# Designing a minibinder for a Clan AA aspartic protease

The target is a Clan AA aspartic protease from the TACK group.

Target sequence: MGVRVRVSIRYKENNITTVALVNSGYESEIPEIHLPLALARRLGLPLERLRAERYRVVGSETTTYVLGYVEVKVITEDRESEWVRARAVSVPGEPEVLLGDAIIEELGIDVVKPRSGLWRFIDEEKLRRSEEAEYWVE

Starting design: QKEREKELRKLAKKYKKELIKYLRKHSKSKKFIESAEKFLDELIKLSPKAALNFIFNFAGFDEYVKNQ

All structures and binding outcomes here are computational estimates, and none has been measured.

## The binder's second helix

What does Ala36→Asp do in the binder's second helix? This edit is predicted to improve binding, and the candidate becomes the running best. Alanine offers only a backbone hydrogen bond to the target's Tyr65. Aspartate keeps it, adds another hydrogen bond to that tyrosine and forms a salt bridge with the target's Arg54. The binder's Ser35 also gains a backbone hydrogen bond to Tyr65. A short acidic side chain seems well matched to this pairing of a positive charge and a hydrogen-bonding partner.

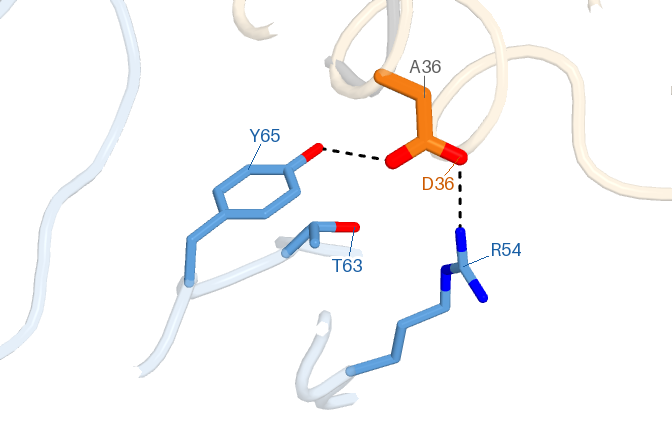
Ala36→Asp beside the target's Arg54, Thr63 and Tyr65, with the old side chain in gray, the new one in orange and target residues in blue. Only one of the repeated predictions is pictured each time, with dashes for its possible hydrogen bonds; the text counts only contacts that most of the models share.

How does Phe32→Tyr fare, one turn earlier? Predicted binding stays about the same, so the running best keeps phenylalanine. Either ring rests against the target's Arg54 and Glu61, and tyrosine adds a hydrogen bond to Glu61. That bond may only repay the cost of pulling the polar groups away from water.

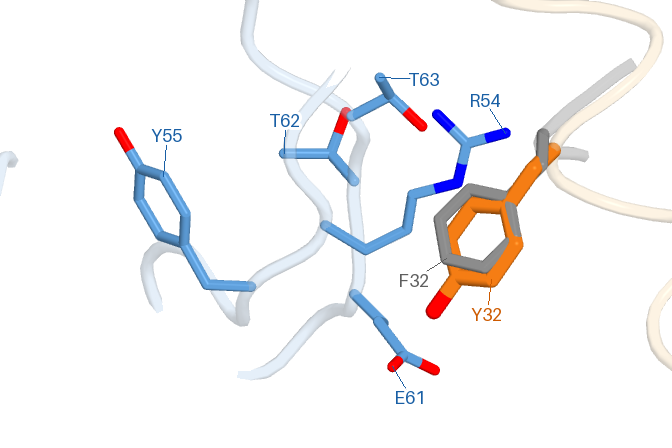
Phe32→Tyr near the target's Arg54, Tyr55 and Glu61.

What happens when Phe39→Trp enlarges a ring in the middle of this helix? The edit is predicted to impair binding and is dropped. Tryptophan preserves phenylalanine's contacts with the target's Leu37, Leu50, Tyr65 and Pro92, and adds a hydrogen bond to its Ser90. The binder's Lys31 and Phe32 gain contacts too, but its Ser35 and Asp36 lose hydrogen bonds to Tyr65. The larger ring probably nudges the helix, disturbing the neighboring polar network.

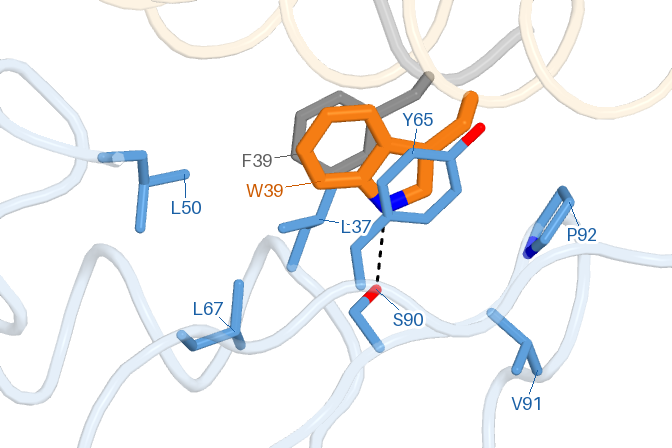
Phe39→Trp among the target's Leu37, Leu50, Tyr65, Ser90 and Pro92.

## Around the target's Leu47 and Leu50

What comes of Ala50→Lys in the binder's third helix? It is predicted to impair binding severely. The alanine sits snugly against the target's Leu47 and Glu48, whereas the lysine candidate yields no reliable model of the complex. A nearby glutamate might seem to invite a positive charge, but there is probably too little room for a long side chain.

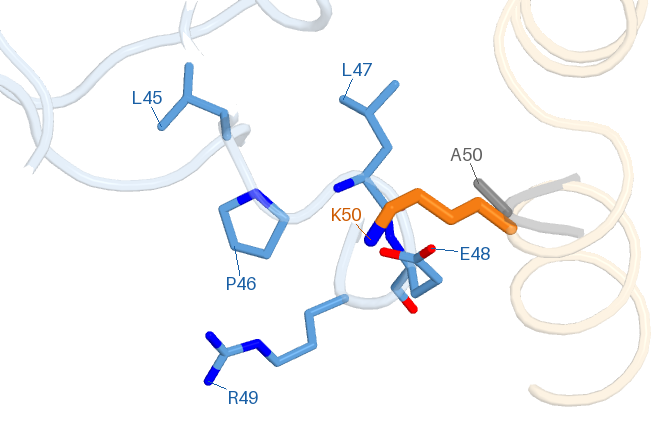
Ala50→Lys overlaid on the earlier design's pose, near the target's Leu47 and Glu48.

Where does Phe54→Ile lead, a turn further along? The prediction is a large loss of binding. The binder's phenylalanine lies against the target's Leu50, Arg51, Ala52 and Tyr65, and with isoleucine the binder's placement becomes uncertain. Being hydrophobic is apparently not enough, since a shorter, branched side chain cannot cover what a flat ring does.

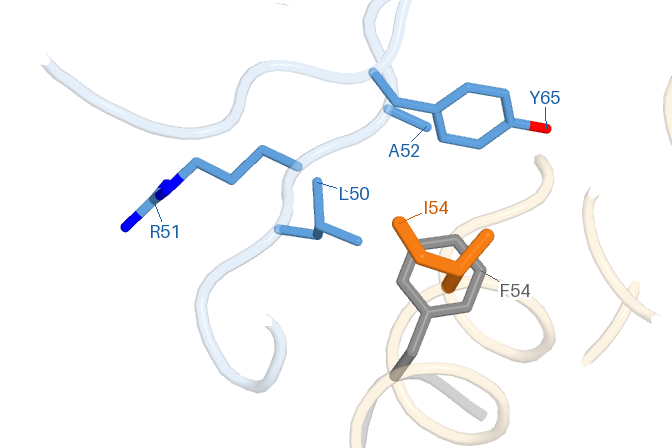
Phe54→Ile beside the target's Leu50, Arg51, Ala52 and Tyr65.

And Phe54→Lys, which puts a flexible chain in the same place? This too is predicted to impair binding greatly, with no dependable bound arrangement. Lysine has length but lacks the ring's broad face, and it would bring a positive charge toward the target's Leu50 and Arg51.

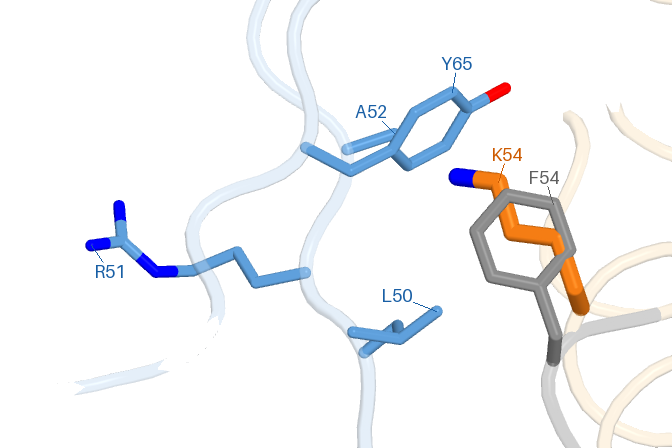
Phe54→Lys with the target's Leu50, Arg51, Ala52 and Tyr65.

Back on the binder's second helix, what is the effect of Leu43→Gln? Predicted binding falls sharply. The leucine nestles against the target's Leu47 and Leu50, and the glutamine candidate cannot be placed with confidence. The two side chains are similar in size, so the likely problem is burying a polar amide among leucines that offer it no side-chain hydrogen bonds.

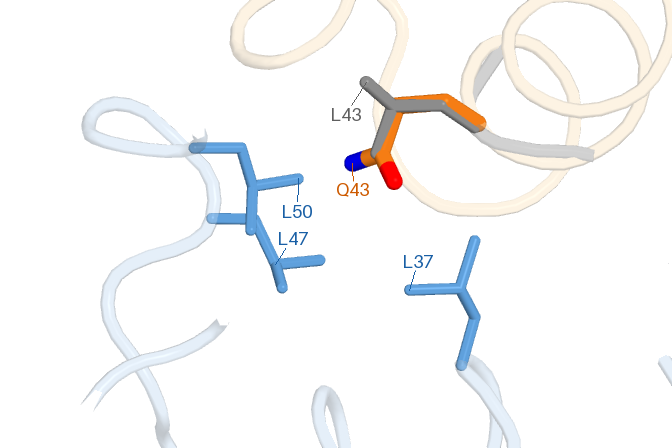
Leu43→Gln superimposed on the earlier design's pose, with the target's Leu37, Leu47 and Leu50.

How does the binder's third helix take Ala50→Arg? The edit is predicted to impair binding drastically. Alanine's close fit against the target's Leu47 and Glu48 gives way to an unresolved complex. Together with the lysine result, this suggests a need for a small residue, although these two edits do not separate size from charge.

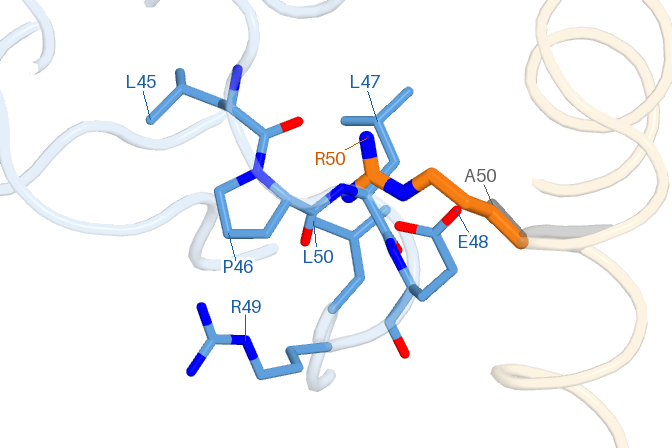
Ala50→Arg laid over the earlier design's pose, near the target's Leu47, Glu48 and Arg49.

What about a small, polar side chain, with Phe54→Ser in the binder? Here the modelled binding is far weaker, and no trustworthy pose emerges. Serine would leave bare most of the surface that phenylalanine covers between the target's Leu50 and Tyr65, again pointing to the value of a ring.

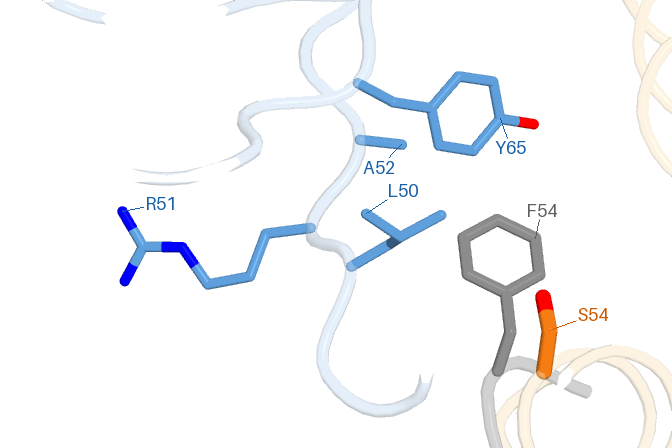
Phe54→Ser next to the target's Leu50, Ala52 and Tyr65.

What follows from Leu43→Arg in the binder's second helix? A severe impairment of binding is predicted. Leucine's fit against the target's Leu47 and Leu50 is replaced by no convincing interface. Like glutamine, arginine would presumably push a water-loving group into an oily patch, here with extra bulk and a charge.

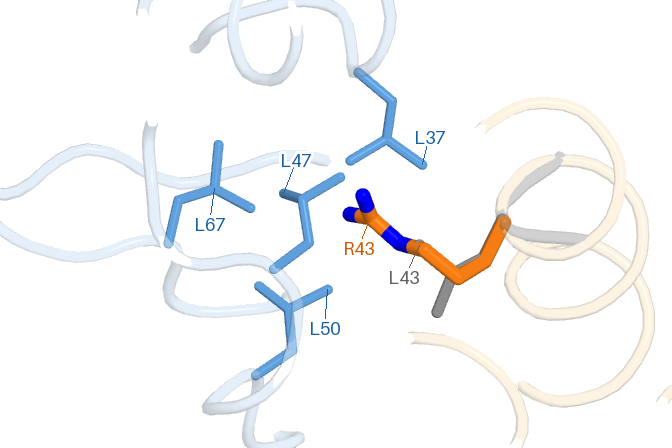
Leu43→Arg overlaid on the earlier design's pose, among the target's Leu37, Leu47, Leu50 and Leu67.

## Along the second helix, from Asp36 to Leu46

What does removing a binder side chain do, as in Asp36→Gly? It is predicted to impair binding. Aspartate's salt bridge to the target's Arg54 and its hydrogen bonds to Tyr65 disappear, and glycine only grazes the tyrosine. The binder's Ser35 also loses its bonds to Tyr65, and its Lys38 leaves the target's Pro92. New contacts from the binder's Lys31 and Phe32 evidently do not compensate, and glycine may loosen the helix as well.

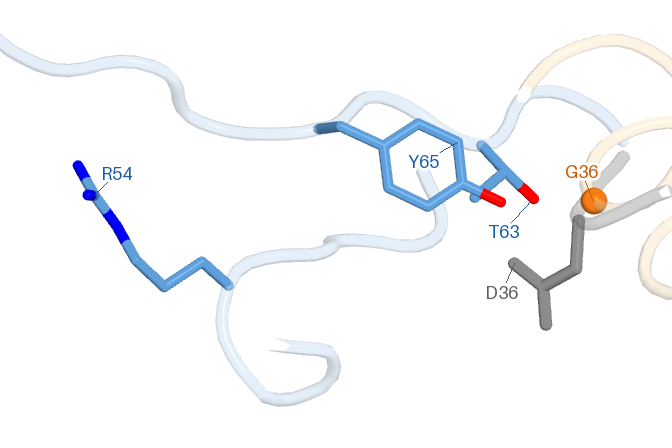
Asp36→Gly near the target's Arg54, Thr63 and Tyr65.

At the end of that helix, how does Leu46→Lys turn out? Binding is predicted to suffer greatly. The leucine leans on the target's Leu37, Ala38 and Arg41, with a backbone hydrogen bond to the arginine. The lysine candidate has no credible docked structure, plausibly because it sets a positive charge beside Arg41 while giving up hydrophobic contact.

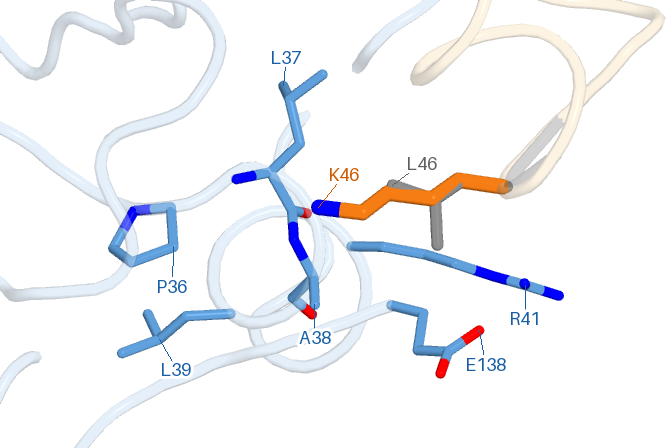
Leu46→Lys superimposed on the earlier design's pose, beside the target's Leu37, Ala38 and Arg41.

What if the edit is Leu46→Tyr instead? Predicted binding is essentially unchanged, and leucine stays. Tyrosine touches the same target residues and keeps the backbone bond to Arg41. Other changes go both ways: the binder's Lys45 gains a salt bridge to the target's Glu138, for example, while the binder's Phe39 and Phe54 lose touch with the target's Leu50. The site seems to have room for a larger, uncharged side chain without rewarding it.

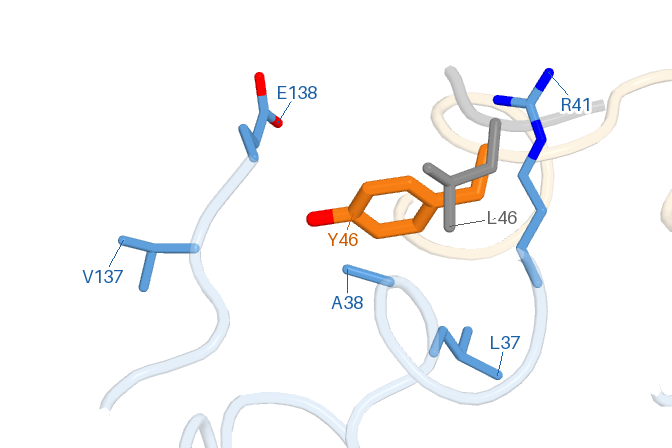
Leu46→Tyr with the target's Leu37, Ala38, Arg41 and Glu138.

## The third helix beside the target's Ala52

What does a bigger ring bring, with Phe54→Trp in the binder? It makes little difference to predicted binding and is not kept. Tryptophan retains phenylalanine's contacts with the target's Leu50, Arg51, Ala52 and Tyr65 and adds a hydrogen bond to the Arg51 backbone. Meanwhile the binder's Phe39 slips away from the target's Leu50 and Pro92, which may cancel the gain.

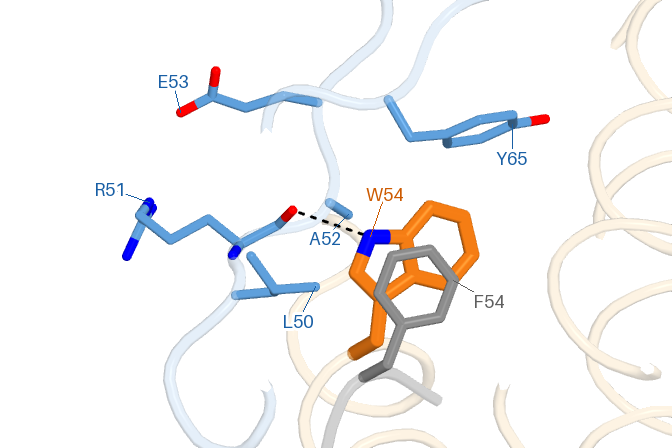
Phe54→Trp beside the target's Leu50, Arg51, Ala52 and Tyr65.

And how does Phe54→Tyr compare? This edit is predicted to improve binding, and the candidate takes over as the running best, with Asp36 still in place. The ring stays against the target's Leu50, Arg51 and Ala52 but no longer meets Tyr65, and its hydroxyl shows no new hydrogen bond. The binder's Phe32 gains contact with the target's Arg56 and Thr63, and its Asp36 settles against Tyr65, while its Phe39 loses the target's Leu50. The local contacts do not explain the improvement, though a small shift of the whole binder might.

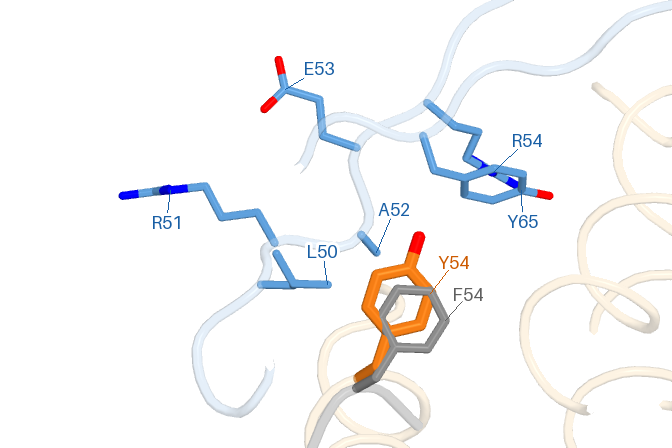
Phe54→Tyr near the target's Leu50, Arg51, Ala52 and Tyr65.

## Around the ends of the second helix

What does Ser47→Glu do in the loop between the binder's second and third helices? An improvement in binding is predicted, so Glu47 joins Asp36 and Tyr54 in the running best. Serine only brushes the target's Glu48, whereas glutamate lies along the target's Arg41 and Leu47 and forms a salt bridge with the arginine. Farther off, the binder's Ser29, Lys31 and Phe32 engage the target's Glu61, while some contacts with its Thr63 and Tyr65 fade. The new charge pair is the likeliest source of the gain.

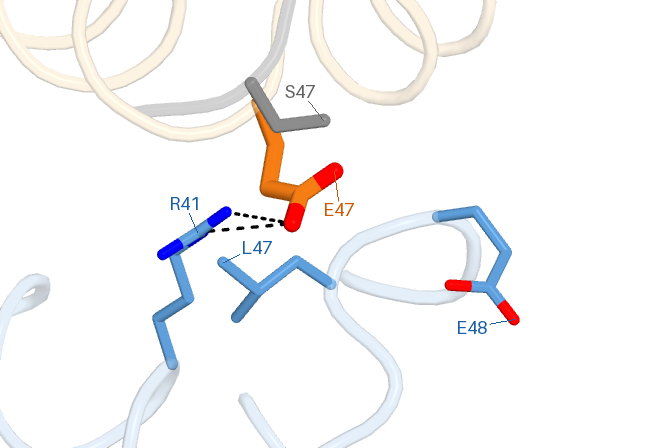
Ser47→Glu with the target's Arg41, Leu47 and Glu48.

What of His26→Asn, near the end of the binder's first helix? It is predicted to impair binding and is set aside. Neither residue makes lasting contact with the target, so direct interactions cannot explain this. The binder's Ser29 and Phe32 lose their hold on the target's Glu61, although its Lys31 gains a salt bridge there and its Tyr54 gains contacts. The histidine may help position the following loop and helix.

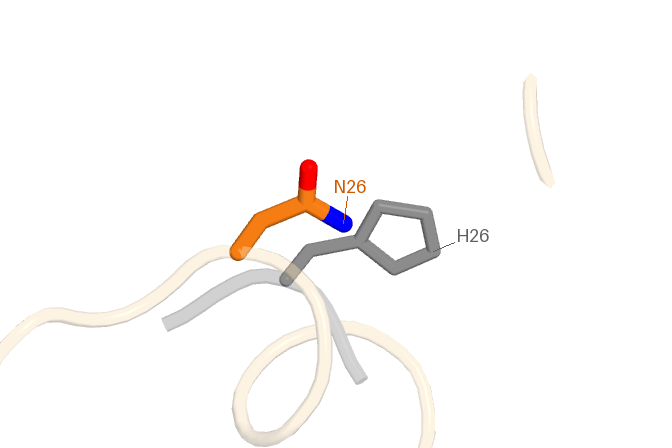
Close-up of Ser47's binder neighbor helix with His26→Asn, where no target residue is near enough to be drawn.

What happens when Glu47→Asp shortens the binder's loop side chain? Predicted binding holds about level, and glutamate remains. Aspartate keeps the salt bridge to the target's Arg41 but loses contact with its Leu47. This suggests that the negative charge matters more than the extra reach.

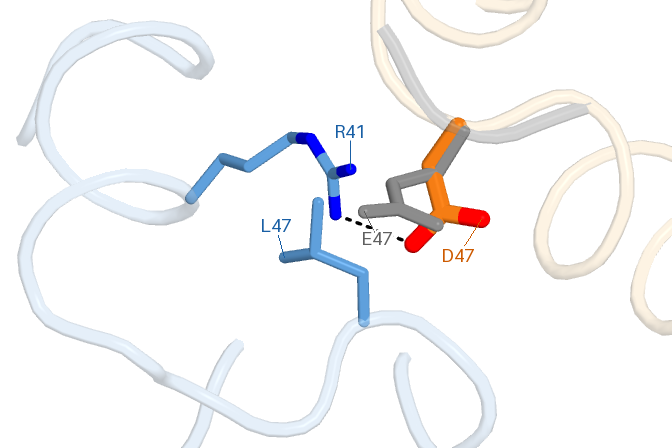
Glu47→Asp beside the target's Arg41 and Leu47.

How does the binder's second helix respond to Asp36→Val? The edit is predicted to impair binding severely, leaving no well-defined complex. Valine cannot reproduce aspartate's salt bridge to the target's Arg54 or its side-chain hydrogen bonding to Tyr65. Alanine and glycine also lack these yet still give a bound model, so valine's branched shape probably adds crowding or strains the helix.

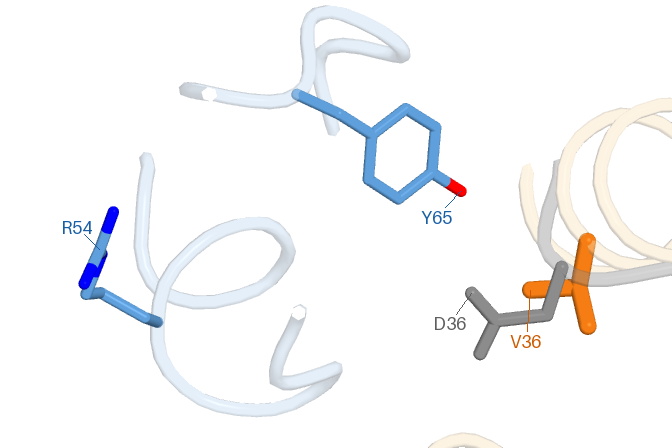
Asp36→Val near the target's Arg54 and Tyr65.

## What this target wants from a binder

The best design overall carries Ala36→Asp, Phe54→Tyr and Ser47→Glu. It is predicted to bind far better than the starting design, with a confidently modelled interface.

Final design: QKEREKELRKLAKKYKKELIKYLRKHSKSKKFIESDEKFLDELIKLEPKAALNYIFNFAGFDEYVKNQ

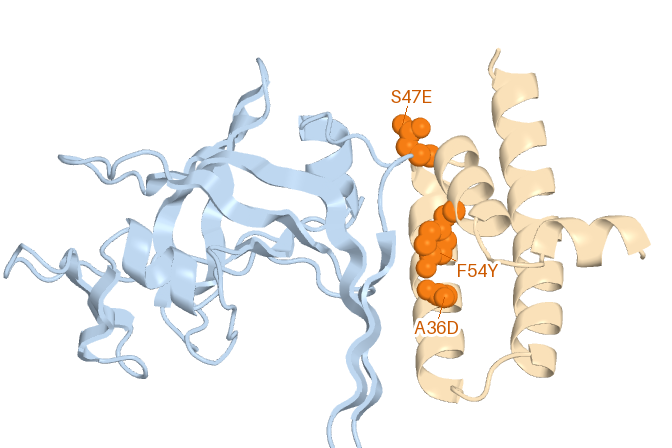
The whole final complex, with the target in pale blue, the binder in pale orange and the side chains that differ from the start as orange spheres.

The predictions favor a hydrophobic center, with the binder's Phe39, Leu43 and Leu46 covering the patch formed by the target's Leu37, Leu47 and Leu50. Tyrosine is tolerated at binder position 46. Binder position 50 appears to need a small side chain such as alanine, and position 54 an aromatic ring, with tyrosine the best of those tried.

Around that center, they favor acidic residues facing the target's arginines: aspartate at binder position 36 for Arg54, and glutamate or aspartate at binder position 47 for Arg41. The binder's Ser35 and Asp36 should keep their hydrogen bonds to the target's Tyr65, while phenylalanine or tyrosine at binder position 32 covers the strand surface near Glu61.

In the binder, the predictions argue against polar or charged residues at 43, lysine at 46, long basic side chains at 50, non-aromatic residues at 54, tryptophan at 39, and glycine or valine at 36. They also favor keeping His26 over asparagine, even though it makes no steady contact with the target.